Student: The target is a bacterial polyketide cyclase, and the binder is a 94-residue minibinder.

Target sequence: MRDKTLMLALAAVLTSACTSAPPSAGPTEANRAIVEDFARLFYEERDVRKAFEKHVAPDYIQHNPGIADGRDAAIAALTPMFSRPEARFEVKRILVDGDLAAIHLFGRGDPATPGAAVADIYRLKDGKIVEHWDVLQPMPAQSANPHPMF

Starting binder: SGEELIRLLRELLKADNPEEFQRLSQQVLKALQELGDDEDDAIKEFIEILKEKFKDNKELQSYVKMMEEYYEEMGNKNAAAFNFNFYMMLMALQ

A model of the two together, with the target as the first chain:
């Protein structure tokens, strides 16, 4: 009489490719072009009105506590500081993924201040910047390492 | 009102913990944003309080000096720039 020993069948590991579709390269590329032109106008040329009128929607949603909602409020808040000859905004990197952009920069509106490391985060919709968040870290007097924060 | 703005500012400058400082900072910013166009005396007092408070701090004096310049250039038409510069000063205080 043949006793069949129950063999533990090793189940073949089927890697379910749970690949979400990669982000669309088209929206990311188009949004990167917009953000790069915005960054040139806003940070490099420091022409706040031109940058915002060209690329920012009128109903711009603002998360910086010092600035009211709306494109016109942002222009009014930022233009005097950005127009100073001594103002300096140095873009270090731009990251774009779909409808979100992050611009990492050094910013200093007044040479009497040490400035800050800044991350400006933008959301785009229909080829326009529609929303903004930021994180600012003022330059410290000392650091535990020799590297800049940007 | 201008009186409420000044009261809130004085409370903010006495705050001795991060939670109180954050809460009062938001209240001062809101009162400043809601201030009427005819509150020149309140804005001048606001600036003078900050000048006296930070007279021994060069960085903070710089923020107060910019606020004063923005106000002197265009009065309330530069309110957005004045308010944003005050917010940056609050960030530097933390």
């Amino acid at each position: 009489m043949r006793d069949k020993t129950l063999m533990l069948a090793l189940a073949a590991v089927l890697t379910s490719a749970c690949t979400s579709a990669p982000p669309s390269a088209g929206p990311t590329e188009a949004n990167r072009a917009i953000v790069e032109d915005f960054a040139r106008l806003f940070y490099e040329e420091r022409d706040v009105r031109k940058a915002f009128e060209k690329h920012v929607a009128p109903d711009y949603i603002q998360h910086n506590p010092g600035i009211a909602d709306g494109r016109d409020a942002a222009i009014a808040a930022l233009t005097p500081m950005f127009s100073r000859p001594e103002a300096r905004f140095e873009v270090k990197r731009i990251l774009v993924d779909g409808d979100l952009a992050a611009i990492h920069l050094f910013g200093r509106g007044d040479p009497a201040t040490p400035g800050a490391a800044v991350a400006d985060i933008y959301r785009l919709k229909d080829g326009k910047i529609v929303e903004h968040w930021d994180v600012l870290q003022p330059m410290p007097a000392q650091s535990a390492n020799p590297h800049p924060m940007f | 009102s201008g009186e409420e703005l000044i009261r809130l500012l004085r409370e903010l400058l006495k705050a001795d913990n991060p939670e109180e400082f954050q809460r009062l900072s938001q209240q001062v910013l809101k009162a400043l944003q809601e201030l009427g166009d005819d509150e020149d005396d309140a804005i001048k007092e606001f600036i003078e309080i900050l000048k006296e408070k930070f007279k021994d701090n060069k960085e903070l004096q710089s923020y107060v000096k910019m606020m004063e310049e923005y106000y002197e250039e265009m009065g309330n038409k530069n309110a957005a720039a004045f308010n944003f510069n005050f917010y940056m000063m609050l960030m530097a205080l933390q």

How does the binder sit?

Tutor: Mainly on its fourth and fifth helices. Along helix 4, Glu59 and Tyr63 meet the target's loop around Thr113, Ser62 hydrogen-bonds to its Asp110, Met66 meets its Arg84, and Tyr70 its Pro80. On helix 5, Ala80 and Ala81 face a target helix, Phe84 lies among the target's Gly66, Ile67, Ala77, Leu78 and Met81, and Tyr87 covers its Asn64 to Gly66 loop. All structures and outcomes here are computed, with no experimental confirmation.

Student: What happens when the binder takes E59Y and A81V?

Tutor: The candidate comes out far behind in the prediction, with no reliable placement. Glu59 had met the target's Thr113 and Pro114, and Ala81 its Pro80. Both replacements are bulkier, so crowding is plausible at either site.

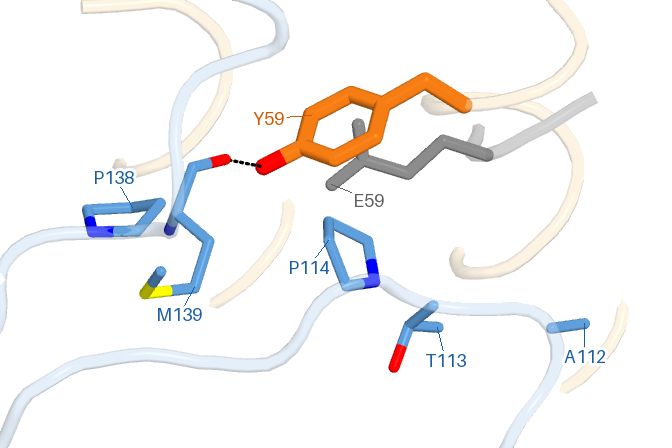
E59Y beside the target's Thr113 and Pro114, with the old side chain gray, the new one orange and target residues blue. Throughout, dashed lines are the polar contacts of just the one model drawn; the text counts only contacts that most of the models share.

Student: And E59Q with Y87F?

Tutor: That is predicted to bind worse than the parent sequence. Gln59 keeps the target's Pro114 but loses Thr113, while Phe87 covers the same loop as tyrosine. The lost contact, charge or hydroxyl could each matter.

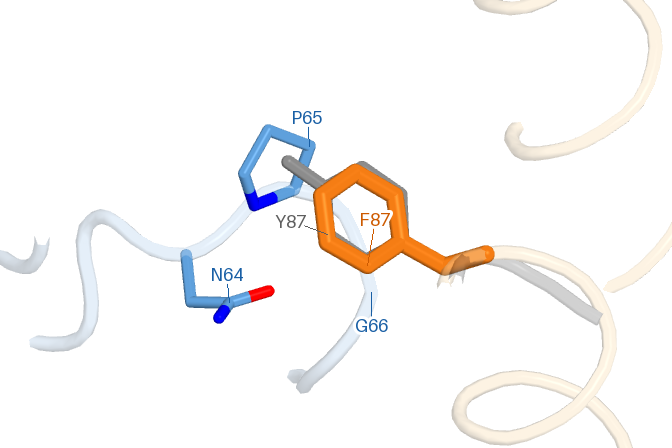
Y87F beside the target's Asn64, Pro65 and Gly66.

Student: What about M66A and A80L?

Tutor: The calculation strongly disfavors them and settles on no pose. Alanine removes the long side chain that reached the target's Arg84, and leucine may be awkward against its Ala76 and Ala77.

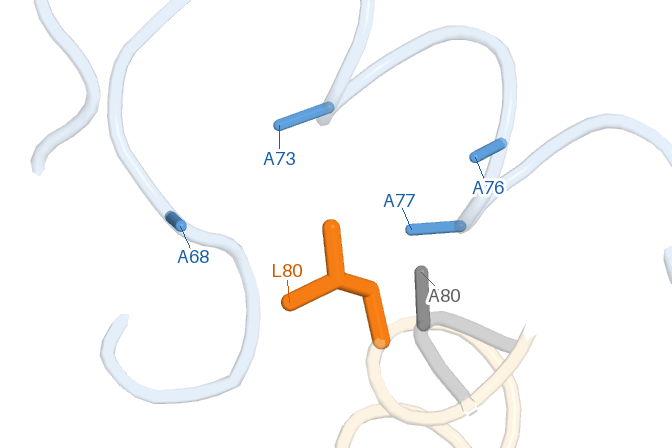
A80L near the target's Ala73, Ala76 and Ala77.

Student: Suppose helix 5 takes F84Y and Y87W.

Tutor: The prediction is about level, so the parent sequence stays. Tyr84 keeps phenylalanine's hydrophobic neighbors and makes a backbone-to-backbone hydrogen bond with the target's Gly66. Trp87 covers the same loop and also reaches the target's Leu136. These larger rings seem tolerated together, without a net benefit.

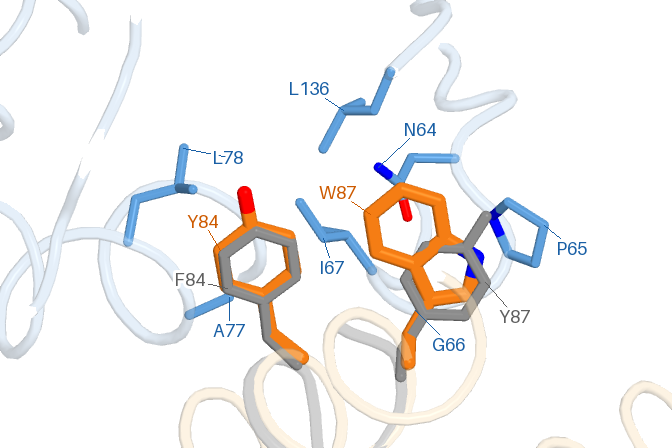
F84Y and Y87W with the target's Asn64 to Ile67, Ala77, Leu78 and Leu136.

Student: How do Q33F, D56G and E59S fare?

Tutor: Their predicted effect is negative. On helix 2, Phe33 rests against the target's Gly66 and Ile67, where glutamine only skimmed the loop. But Ser59 merely grazes the Thr113 loop, and the binder's Ser62 loses its bond to Asp110. Position 56, in a binder loop, has no lasting target contact either way, though glycine could loosen that loop.

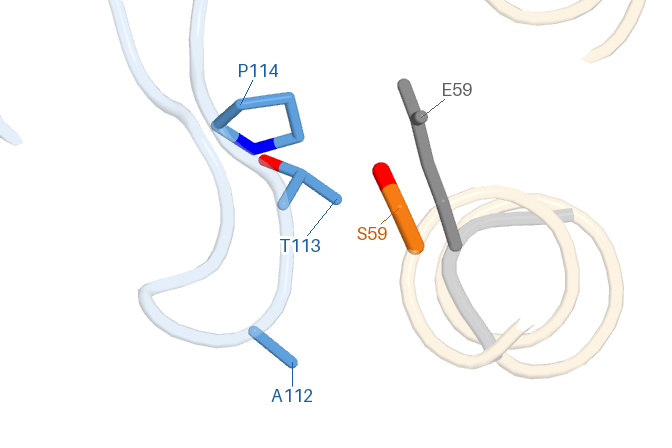
E59S near the target's Ala112, Thr113 and Pro114.

Student: What of L29Y and Y70L?

Tutor: The calculation is essentially indifferent, and neither is kept. Leu29 hardly reached the target's Pro65, whereas tyrosine hydrogen-bonds to the backbone of Pro65 and Gly66. Leu70 still meets the target's Pro80. New hydrogen bonds need not pay, since polar groups give up water to form them.

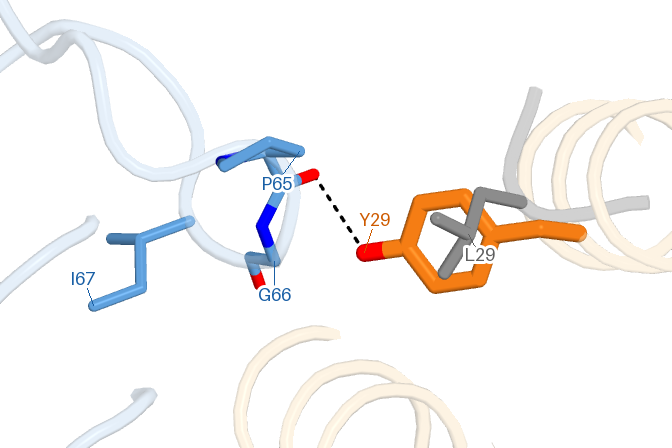
L29Y beside the target's Pro65, Gly66 and Ile67.

Student: And M66G, A81M and F84I together?

Tutor: They are predicted to bind much worse, with no dependable pose. Glycine drops the contact with the target's Arg84 and tends to weaken helices, methionine adds bulk facing its Pro80, and isoleucine replaces the ring at the center of the interface. Any of these could be responsible.

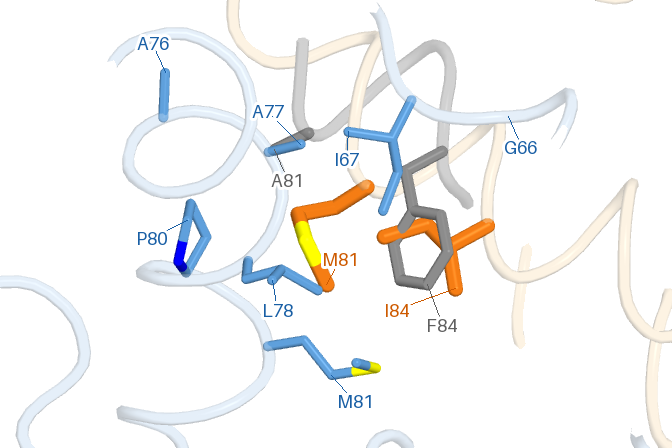
F84I and A81M among the target's Ile67, Ala77, Leu78, Pro80 and Met81.

Student: How about Q33F, A80N and M91Q?

Tutor: This candidate comes out ahead in the prediction and becomes the parent sequence. Phe33 again meets the target's Gly66 and Ile67, and Asn80 adds Ala73 to the Ala76 and Ala77 that alanine touched. Position 91 still only brushes the target's Pro138, and the binder's Glu59 loses Pro114. Broader surface coverage may explain the gain, though no change is isolated.

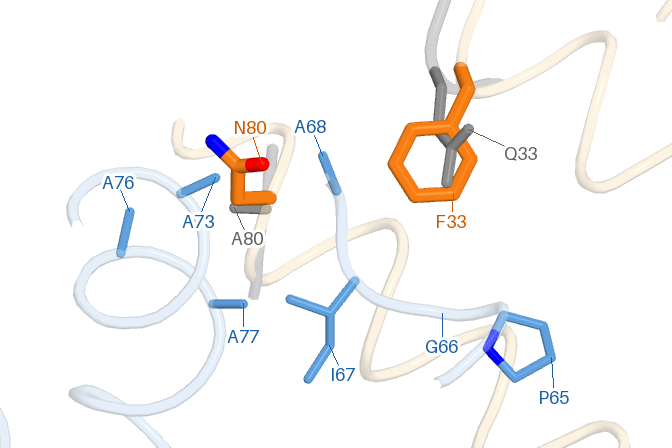
A80N and Q33F with the target's Gly66, Ile67, Ala73, Ala76 and Ala77.

Student: From there, what do A81K, Y87L and Q91H do?

Tutor: The predicted effect is strongly negative, and the placement becomes uncertain. Lysine puts a long, charged chain where Ala81 fitted against the target's Ala77 and Pro80, and leucine removes the ring over its Pro65 and Gly66. Those seem likelier causes than the change at peripheral position 91.

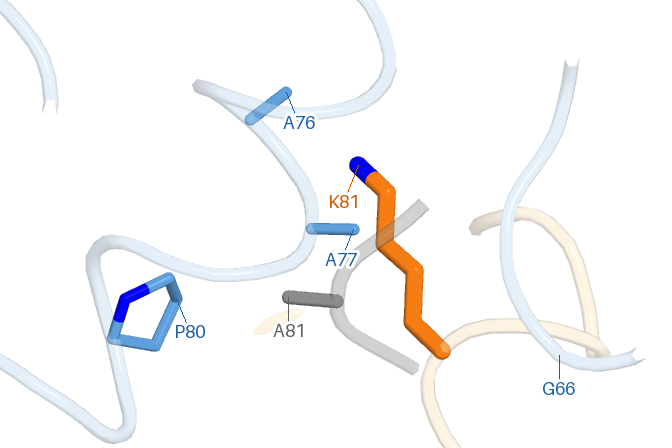
A81K near the target's Ala76, Ala77 and Pro80.

Student: And E59S with Y70F?

Tutor: The calculation favors the pair, and both are carried forward. Phe70 extends from the target's Pro80 to its Met81 and Arg84, and the binder's Glu69 gains a salt bridge to that arginine. Losing the hydroxyl may let the ring settle better, while Ser59 only skims the Thr113 loop. E59S and Q33F both appeared in an earlier losing candidate, which casts suspicion on D56G, although the surrounding sequence differs too.

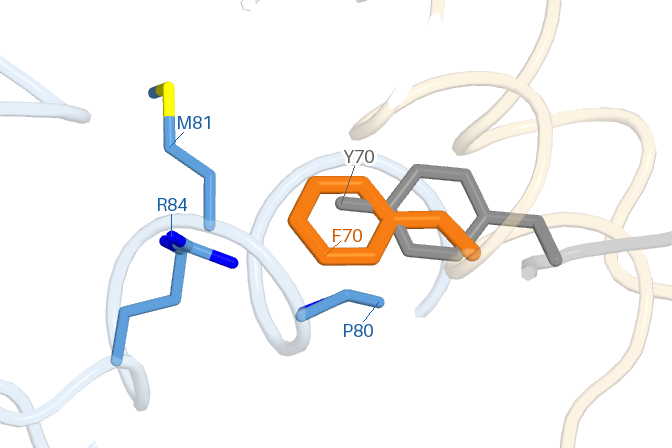
Y70F beside the target's Pro80, Met81 and Arg84.

Student: What about S62R, N78M and F84N?

Tutor: They fall far behind in the prediction, leaving no trustworthy pose. In the parent sequence, Ser62 hydrogen-bonds to the target's Asp110, and Asn78, in a binder loop, to the backbone of its Ala76. Both side chains are replaced, and polar Asn84 is probably a poor match for the target's Ile67, Leu78 and Met81.

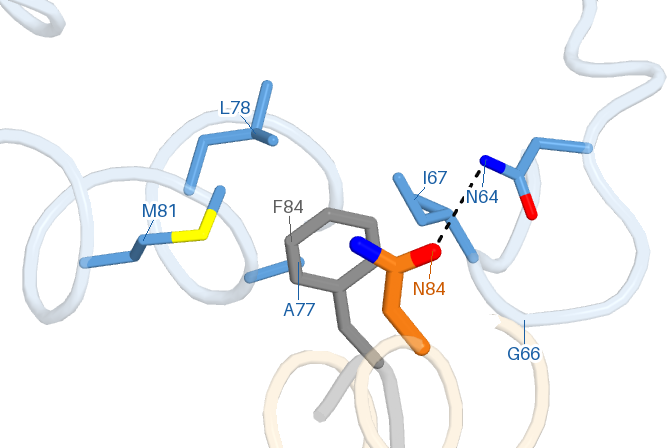
F84N among the target's Ile67, Ala77, Leu78 and Met81.

Student: Then F33H, F84W and N85W?

Tutor: These are heavily disfavored by the calculation, which cannot place the binder with confidence. Histidine is more polar than the ring lying on the target's Gly66 to Ala68. Tryptophans at 84 and at 85, which only grazed the target's Met81, may overfill the site.

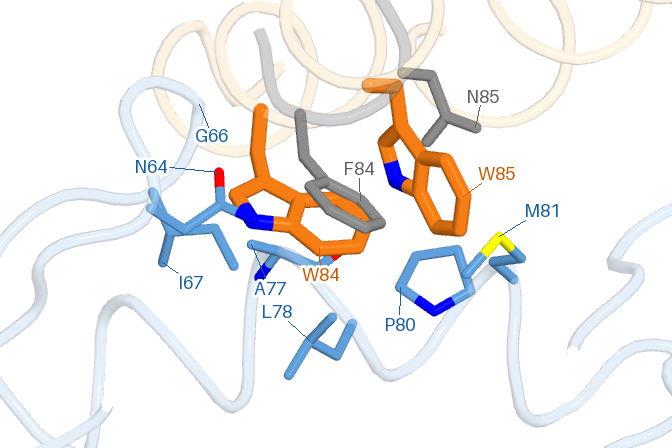
F84W and N85W laid onto the parent sequence's pose, near the target's Ile67, Leu78 and Met81.

Student: How do F33R and S62N do?

Tutor: The candidate is predicted to bind far worse. Arg33 gives up the target's Gly66, Ile67 and Ala68 and scarcely reaches Pro65. Asn62 touches the target's Ala112 and no longer bonds to Asp110. The lost ring is a plausible cause, but the two effects are entangled.

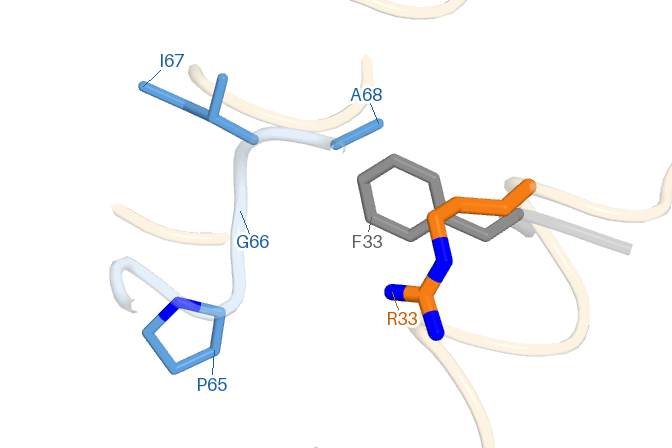
F33R near the target's Pro65, Gly66, Ile67 and Ala68.

Student: And N80E with N83Y?

Tutor: The predicted effect is large and negative, with no firm pose. Glutamate brings a charge to the target's Ala73, Ala76 and Ala77, which cannot neutralize it. Tyrosine adds bulk where Asn83 just brushed the target's Gly66. Either might disrupt the fit.

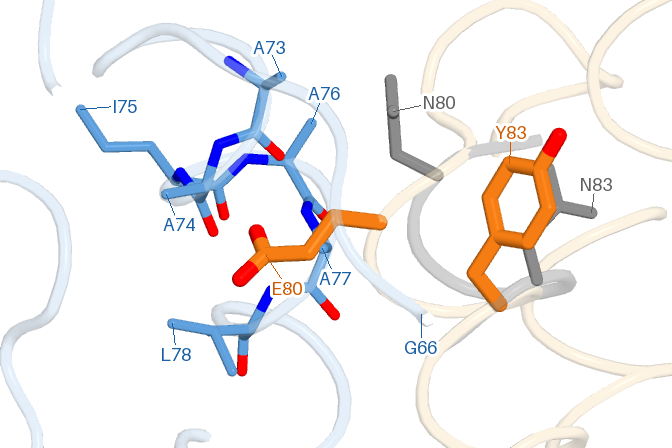
N80E and N83Y laid onto the parent sequence's pose, near the target's Gly66, Ala73, Ala76 and Ala77.

Student: What happens with S62K and N80R?

Tutor: They come out far behind in the prediction. Lys62 touches the target's Asp110 and Ala112 without a salt bridge, and Arg80 meets the same alanines as asparagine. Elsewhere, the binder's Phe33, Met66 and Phe70 lose the target's Ile67, Asp110 and Arg84, respectively, suggesting that the long side chains shift the binder.

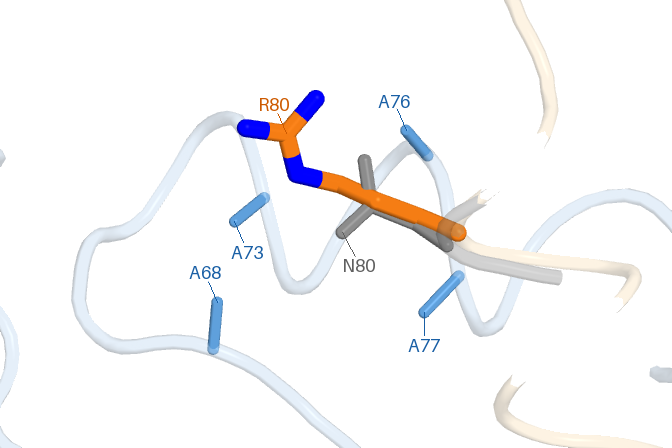
N80R beside the target's Ala73, Ala76 and Ala77.

Student: What about F70Y and N80Q?

Tutor: The calculation disfavors them. Tyr70 keeps the target's Pro80 but loses Met81 and Arg84, while Gln80 retains asparagine's neighbors. That supports a preference for phenylalanine at 70, though glutamine may contribute.

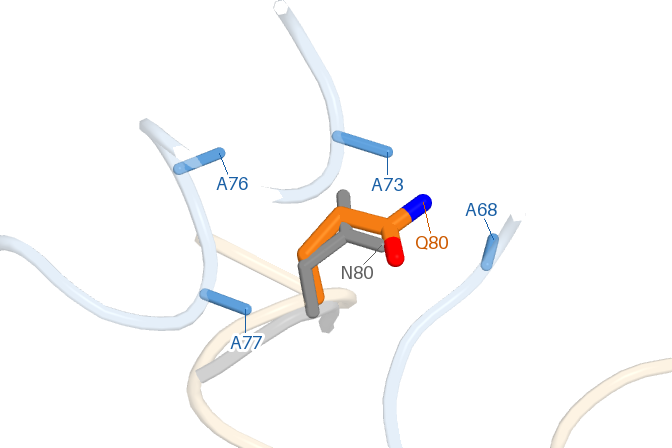
N80Q beside the target's Ala73, Ala76 and Ala77.

Student: And S62A with A92E?

Tutor: This candidate is predicted to bind better and takes over as the parent sequence. Ala62 trades the hydrogen bond for simple contact with the target's Asp110, so that bond appears dispensable. On helix 5, Glu92 reaches the target's Pro114, whereas alanine only skimmed Pro138. The gain could come from that reach, from alanine's liking for helices, or both.

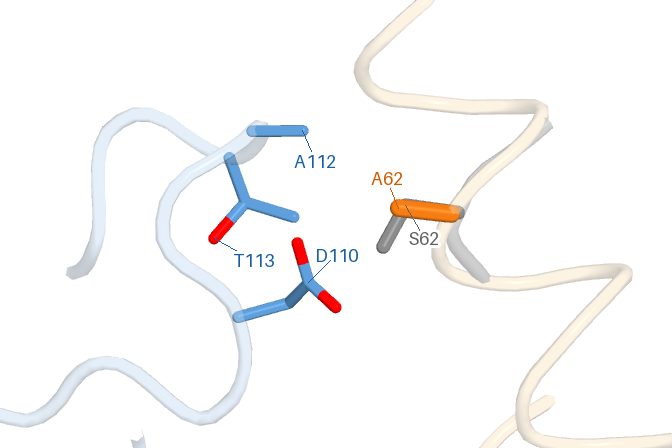
S62A near the target's Asp110, Ala112 and Thr113.

Student: What do A62R and N83F do?

Tutor: Their predicted effect is sharply negative. Arg62 still touches the target's Asp110 but comes close to its Arg84, where like charges probably repel. Phe83 gains contact with the target's Gly66, yet the binder's Phe33 loses Gly66 and Ile67, and its Tyr63 loses Thr113.

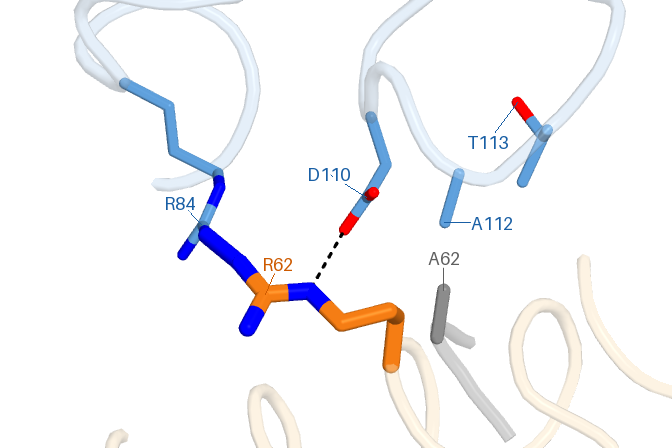
A62R with the target's Arg84, Asp110, Ala112 and Thr113.

Student: Which design is best overall?

Tutor: The one carrying Q33F, E59S, S62A, Y70F, A80N, M91Q and A92E. It comes out far ahead of the start in the prediction, with a confidently modelled interface.

Final binder: SGEELIRLLRELLKADNPEEFQRLSQQVLKALFELGDDEDDAIKEFIEILKEKFKDNKSLQAYVKMMEEFYEEMGNKNANAFNFNFYMMLQELQ

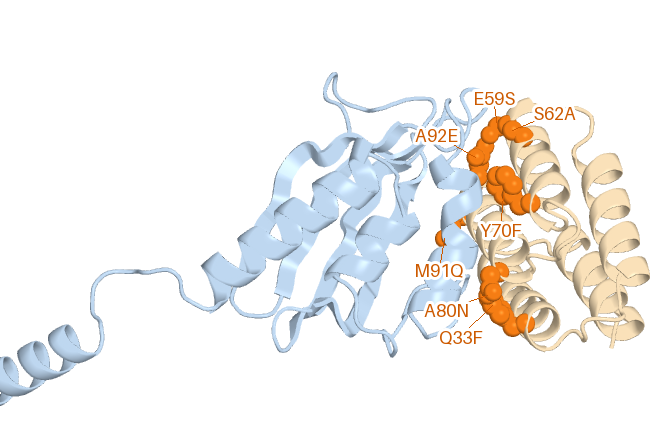
The final complex, with the target pale blue, the binder pale orange and side chains that differ from the start as orange spheres.

Student: So what does this target want from a binder?

Tutor: The predictions favor aromatic rings on its largely nonpolar surface: Phe84 among the target's Ile67, Ala77, Leu78 and Met81, Phe33 and Tyr87 along its Asn64 to Ala68 loop, and Phe70 against its Pro80, Met81 and Arg84. Tyr84 with Trp87 is tolerated. The binder's Tyr63, Met66, Met88 and Glu92 add contacts around these, and Asn78 bonds to the target's backbone.

They also favor compact side chains at close approaches: alanine at binder positions 62 and 81, and asparagine at 80. They disfavor candidates with long or charged residues at those sites, big rings at 83, a shortened side chain at 66, or no ring at 84 or 87. Since the changes always come in groups, each of these preferences is an inference.